Binder design against a bacterial ArsR-type helix-turn-helix domain

A phenylalanine on one of the target's helices sat between the two helices of the starting minibinder, touched by both. The target was a bacterial HTH arsR-type domain-containing protein, and the binder was 79 residues long. All structures and binding effects described here were computed, and none was measured.

Target sequence: MEEIKYEEEITDLADLFKIFGDSTRLKILYVLMKKEKNVTEITDDLNMTQSAVSHSLRILKTNKLVSARREGKAVYYSLADDHVKTIIAMGKEHIEED

Starting binder: SNSSSEEEEELRKFFKGMLEFLMKIFKKYKNKFVELVEEVMEEGGDSEEGQKKIREAMKLAVALYEIAQAIMEVLKELQ

The two are predicted to dock like this:
């Protein structure tokens, strides 16, 4: 069972890195590290079209890297859980110079 | 001041950190891949244990390919 779990982890990481093979998706994950944001905030932050951002958010949500919640008339996106946040933070960790 | 330029630099630093992380993981999985291949060459690939190691090595090869693709995409952003 432990060996099967290890092989599943390798496959899961491959799937994750496939998602990381697109800079738009990486940029969205980066801006969501700061706080949850609606589509307008993400498009403004990244200077991208709403169509491009929405497309990437759909892929990220389907792959459970982001989640959405409704508050009033707005939909806010956030990183799906602390595990996702930790993985993204590992990528950021090597730029900390202070 | 120019907040757009500051945001671009911050994002660039993030991609640099991501590159370092991806290269570190690539090296780890490459080393494990080489180790498994050497074991199969030494012990033989026809046994049940050898076949298991071959399957694991193939999964590592797929992961290495995807990590390499991510590295190339990140490098494009850093140019």
């Amino acid at each position: 069972m432990e060996e099967i779990k290890y092989e599943e982890e390798i496959t899961d990481l491959a799937d994750l890195f496939k998602i990381f093979g697109d800079s738009t998706r990486l940029k969205i994950l980066y801006v969501l590290m700061k706080k949850e944001k609606n589509v307008t905030e993400i498009t403004d932050d990244l200077n991208m079209t709403q169509s491009a951002v929405s497309h990437s958010l759909r892929i990220l949500k389907t792959n459970k890297l982001v989640s959405a919640r409704r508050e009033g008339k707005a939909v806010y996106y956030s990183l799906a859980d602390d595990h996702v946040k930790t993985i993204i933070a590992m990528g950021k960790e090597h730029i900390e110079e202070d | 001041s120019n907040s757009s330029s500051e945001e671009e630099e911050e994002l660039r630093k993030f991609f640099k950190g991501m590159l370092e992380f991806l290269m570190k993981i690539f090296k780890k999985y490459k080393n494990k891949f080489v180790e498994l291949v050497e074991e199969v060459m030494e012990e033989g690939g026809d046994s049940e244990e050898g076949q298991k190691k071959i399957r694991e090595a193939m999964k590592l090869a797929v992961a290495l390919y995807e990590i390499a693709q991510a590295i190339m995409e990140v490098l494009k952003e850093l140019q």

That phenylalanine was target F17. Below, target residues are labelled as such, and all others belong to the binder. Each mutant was made from, and compared with, the best design so far, called the incumbent.

S3L/E73V was predicted to boost binding and became the incumbent. On helix 2, E73 had lain against target G21, D22 and S23, with its carboxylate near that of the aspartate. Valine kept these contacts without the like charge, which plausibly relieved a repulsion. L3, in the N-terminal loop, only grazed target D45, but the two changes were not tested separately.

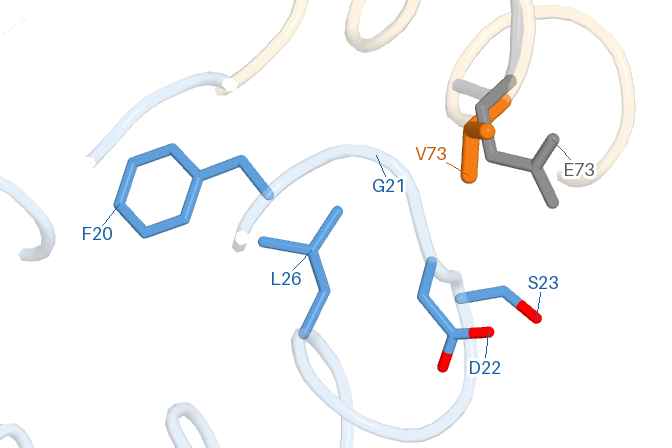
E73V beside target G21, D22 and S23, with the old side chain gray, the new one orange and target residues blue. Each close-up shows one of several predicted models, with close polar atoms joined by dashes; a bond that most other predictions lack is treated as absent in the text.

With E56I, computed binding went down sharply. E56, on helix 2, had no steady target contact in the incumbent, and the mutant could not be placed reliably, so contacts did not explain the loss. Isoleucine both removed a charge and added a branch close to the backbone.

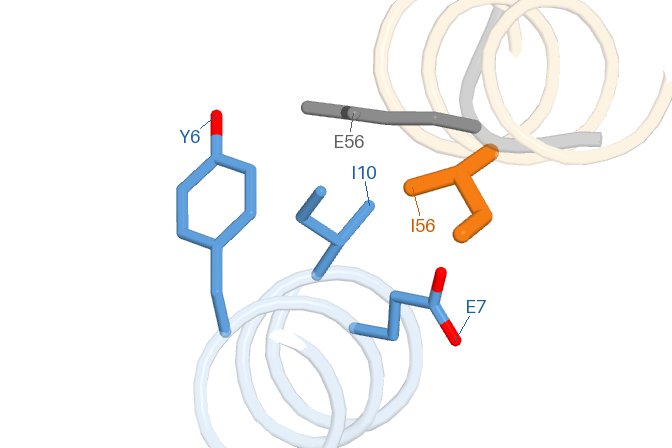
E56I, laid onto the earlier design's pose, near target Y6, E7 and I10.

E66A left predicted binding about the same. The shorter helix 2 side chain lost target A14 but still met target F17 and K18, while N2 gained a hydrogen bond to the backbone of target D44. The glutamate appeared dispensable.

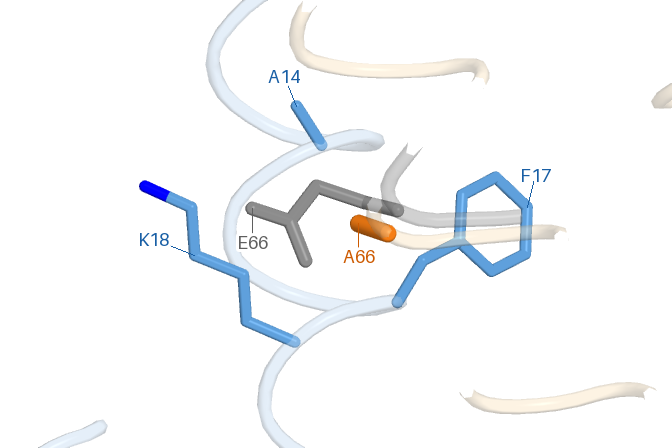
E66A with target A14, F17 and K18.

The E20K/L22R mutant was far less likely to bind, by the model. On helix 1, E20 had only brushed target H94, whereas L22 had rested against target F17. No dependable pose emerged. Burying arginine's charge in a greasy contact seemed the likelier cause, though the lysine could have contributed.

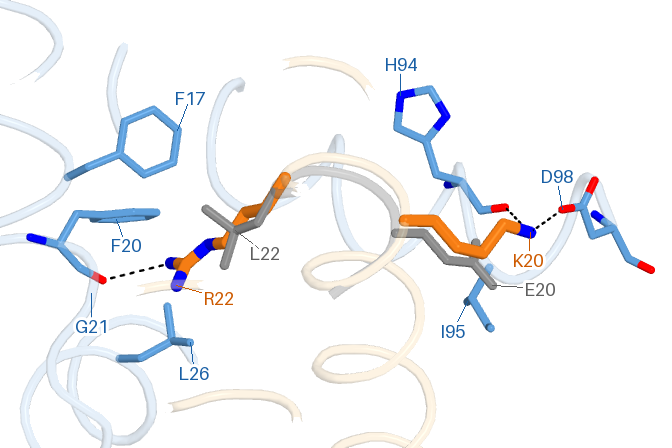
E20K and L22R with target F17, F20, H94 and D98.

L3V/F21H was predicted to diminish binding greatly. L3 had been marginal, but F21 on helix 1 had lain against target I87 and M90. The mutant's placement was uncertain. A smaller, polar histidine probably suited that hydrophobic patch poorly, although its effect was not isolated.

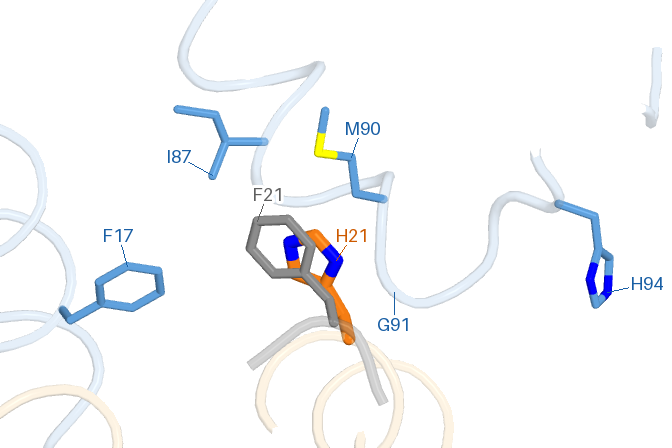
F21H with target F17, I87, M90 and H94.

Computed binding hardly moved with E66Q. Like alanine, glutamine kept target F17 and K18 and lost target A14. The two mutants together suggested that an acid was unnecessary here, even beside a target lysine.

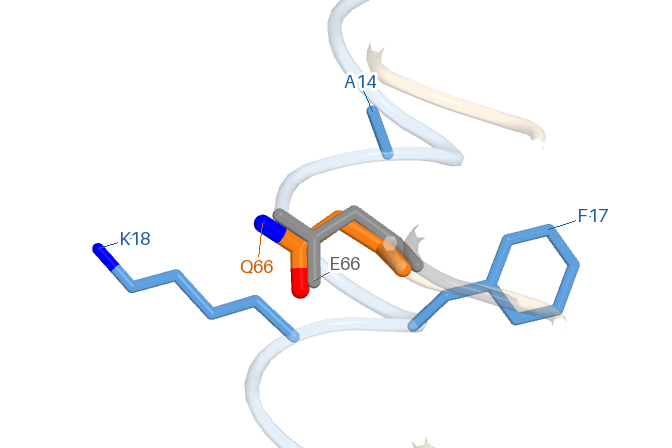
E66Q with target A14, F17 and K18.

M18I made no appreciable difference to predicted binding. This helix 1 position traded target F20 for target I87, while F21 reached target F17 and N2 met target D44, hydrogen bonding to its backbone. One hydrophobic contact seemed to substitute for another, and the incumbent stayed.

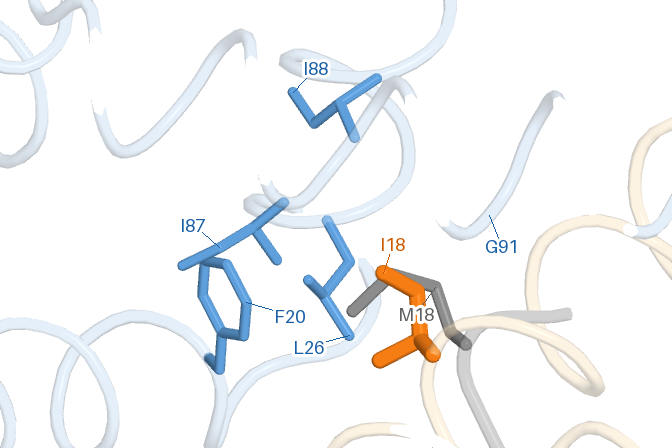
M18I with target F20, I87, I88 and G91.

K16A/E56T sent computed binding steeply down. Neither K16, on helix 1, nor E56 had held a steady contact, and the mutant found no convincing pose. Contacts again offered no explanation, but the parallel with E56I cast suspicion on position 56.

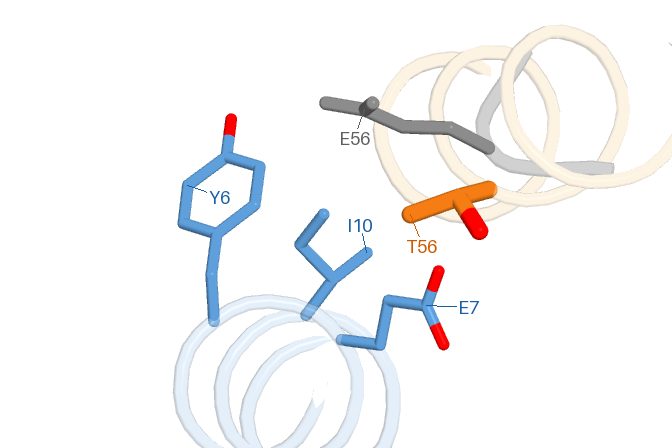
E56T, laid onto the earlier design's pose, near target Y6, E7 and I10.

F14Y/E56D was about as likely to bind as the incumbent, by the model. On helix 1, F14 had touched target Y30 and I88. Tyrosine kept target Y30, exchanged target I88 for target M33, and hydrogen bonded to the backbone of target L26. D56 sat near the like charge of target E7, and K52 reached target E3. Gains and costs may have cancelled, but an acid at 56 was tolerated in this pairing.

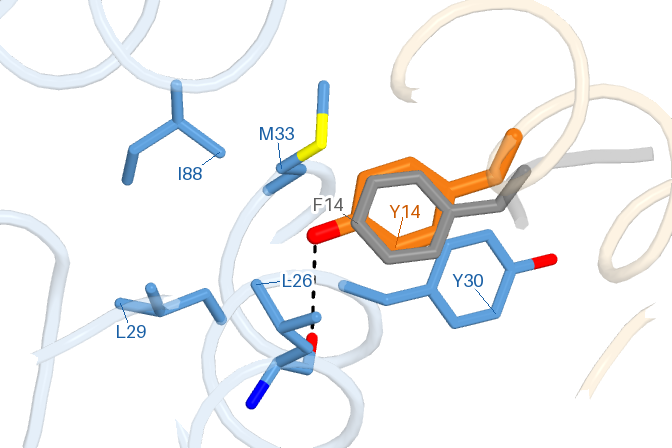
F14Y with target L26, Y30, M33 and I88.

A63L was predicted to boost binding, and it was carried forward. The alanine on helix 2 had reached only target A14. Leucine spread across target I10, L13, A14 and F17, and F21 also gained target F17. The larger side chain apparently filled unused space along a nonpolar helix face.

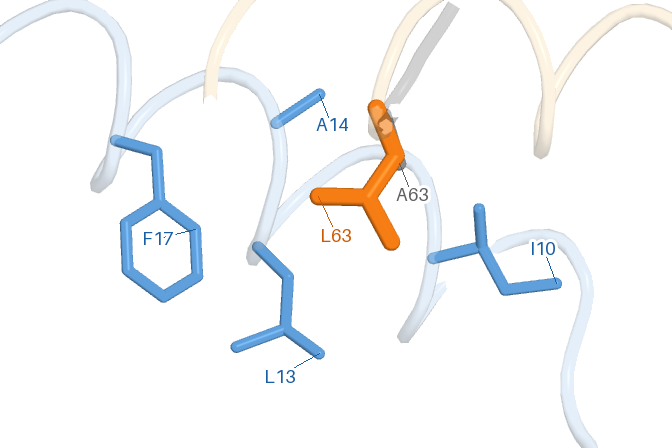
A63L with target I10, L13, A14 and F17.

Computed binding went up with L22F/K32E, which became the new incumbent. L22 had touched target F17, and phenylalanine added target F20, forming an aromatic cluster. Farther along helix 1, K32 had lacked a steady partner, whereas E32 hydrogen bonded to target Y6. Elsewhere, Y29 gained target I10, M18 moved from target F20 to target G91, and F21 and L63 lost target F17. Either change, or both, could have supplied the benefit.

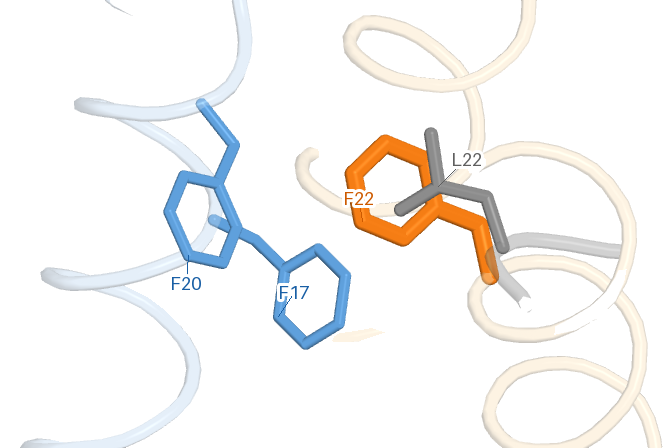
L22F with target F17 and F20.

V74T had little effect on predicted binding. Valine and the similarly shaped threonine both just skimmed target L26 from helix 2, so the added hydroxyl seemed to have little to gain or disturb.

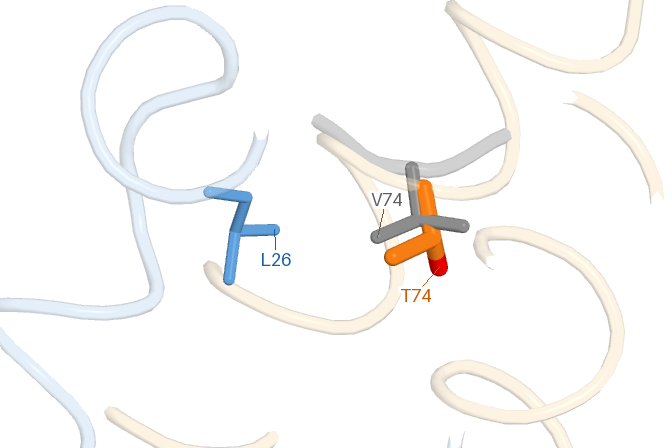
V74T near target L26.

For K24M/D46G, the model made binding far less likely and gave no trustworthy pose. K24, on helix 1, had scarcely reached target H94, and D46, in the loop between the helices, had no steady contact. The interface did not account for the drop. Glycine might have loosened the loop, but neither change was tried alone.

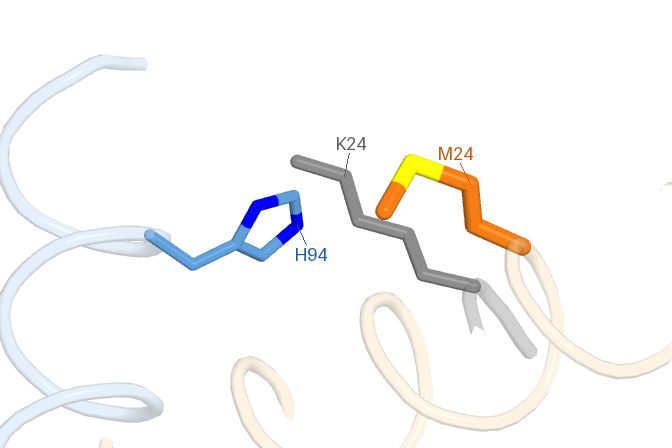
K24M near target H94.

E20A/A70I left computed binding roughly level. Alanine at 20 removed a like charge near target D98 and touched target H94. On helix 2, A70 had met target F20, and isoleucine added target F17. M18 regained target F20, L63 regained target F17, and F22 reached target I87. The extra contacts brought no clear advantage, and the changes were not kept.

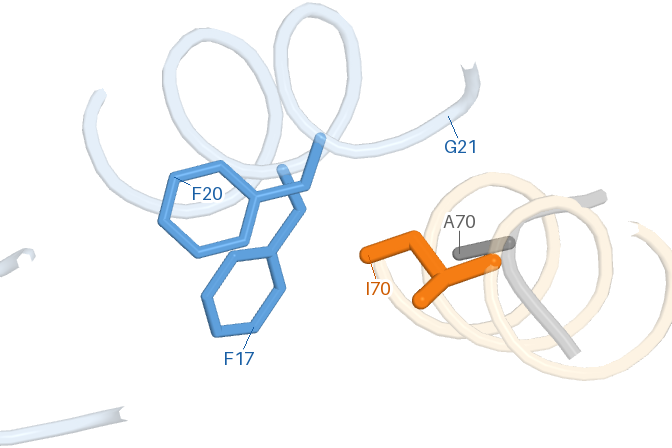
A70I with target F17, F20 and G21.

Predicted binding was also essentially unchanged by E20A/M23L. A20 again exchanged proximity to target D98 for contact with target H94, while position 23 on helix 1 had no steady partner as either residue. The charge pairing at 20 seemed to cost little.

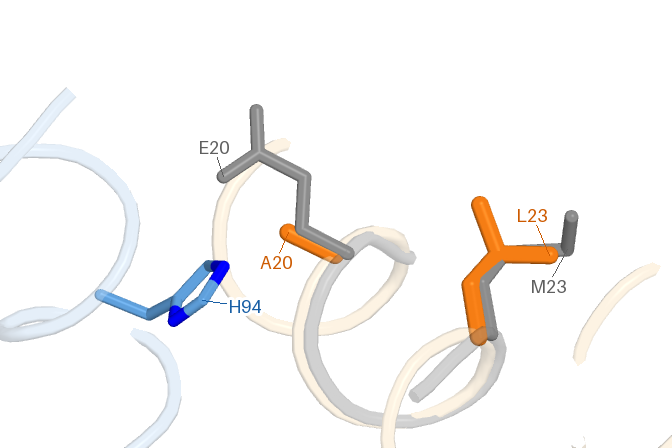
E20A and M23L, with target H94.

L11F/E56F was predicted to diminish binding severely, and the mutant's position on the target was unresolved. L11 on helix 1 had nestled against target K27 and Y30, where a ring may have been too bulky. E56 had by then been touching target E7 despite their like charges. Since every mutant lacking an acid at 56 had fared badly, that change might have been enough.

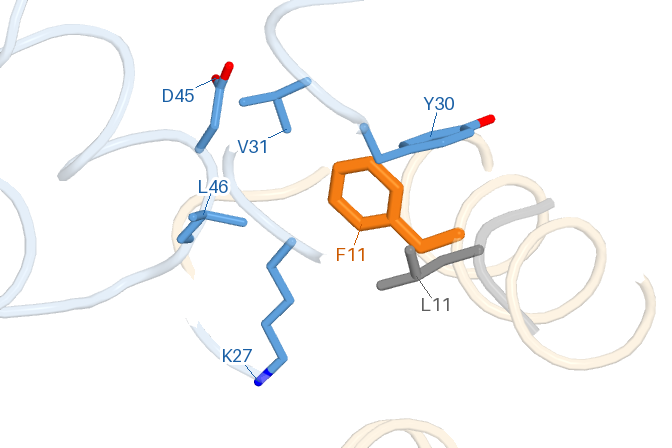
L11F with target K27, Y30, V31 and L46.

With K16F/V62M, computed binding stayed about where it was. Position 16 still had no steady contact, methionine on helix 2 lost valine's faint touch on target A14, and E20 gained a hydrogen bond to target H94. The lysine at 16 looked replaceable, which further implicated E56T in the earlier K16A/E56T loss.

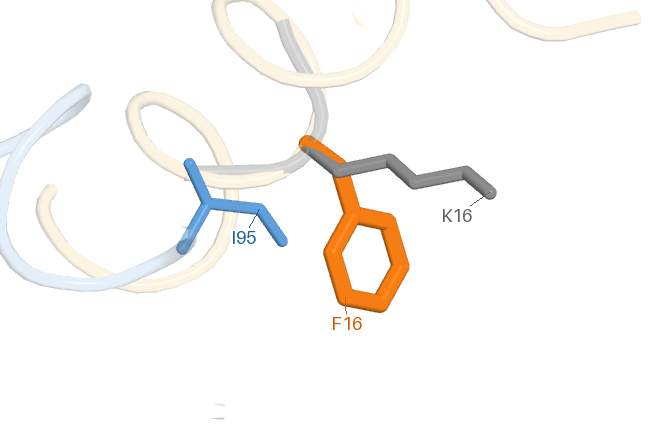
K16F near target I95.

M72R neither boosted nor diminished predicted binding noticeably. Neither side chain at this helix 2 position made a steady target contact, which probably explained why a new charge was accepted.

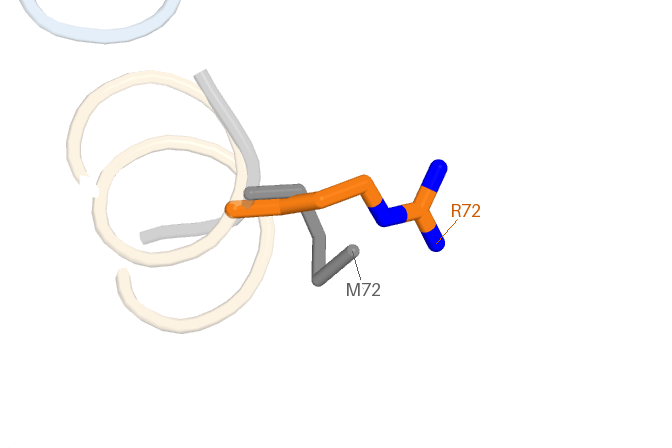
M72R, with no target residue close enough to draw.

The best design overall was the L22F/K32E mutant, carrying S3L/L22F/K32E/A63L/E73V relative to the start. It was far more likely to bind than the starting design, by the model, and its interface was predicted with confidence.

Final binder: SNLSSEEEEELRKFFKGMLEFFMKIFKKYKNEFVELVEEVMEEGGDSEEGQKKIREAMKLAVLLYEIAQAIMVVLKELQ

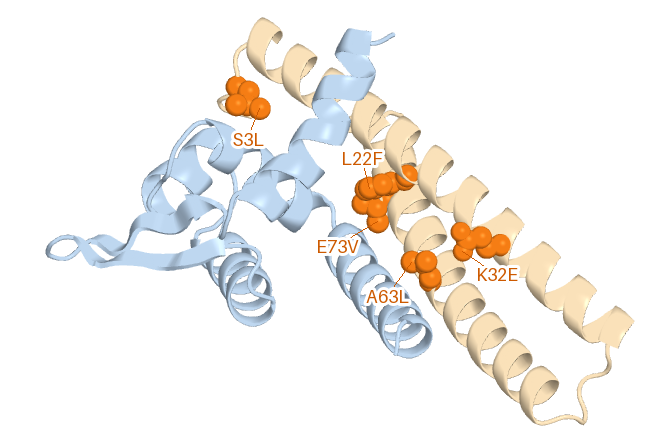
The final complex, with the target pale blue, the binder pale orange and side chains that differ from the start as orange spheres.

The predictions favored broad hydrophobic coverage of the target face running through I10, L13, A14, F17 and F20. Leucine at binder position 63 was the one gain traced to a single change. An aromatic at 22 belonged to another improved mutant, supported by I25, Y29, L60 and I67. Along helix 1, L11, F14 and F15 covered the area around target L26, K27 and Y30, while F21 covered target I87 and M90. Toward the edges, the favored design had an uncharged valine at 73 beside target D22, a glutamate at 32 hydrogen bonding to target Y6, and salt bridges from K52 to target E3 and from E77 to target K27.

The predictions also favored keeping an acid at 56, for reasons the contacts did not reveal. On the weaker evidence of paired changes, they argued against charged or polar residues at 21 and 22, and against replacing K24 and D46 together. A ring at 11 remained in doubt. Positions 16, 18, 66, 72 and 74 accepted some variation, and enlarging 70 added contact without a clear predicted gain.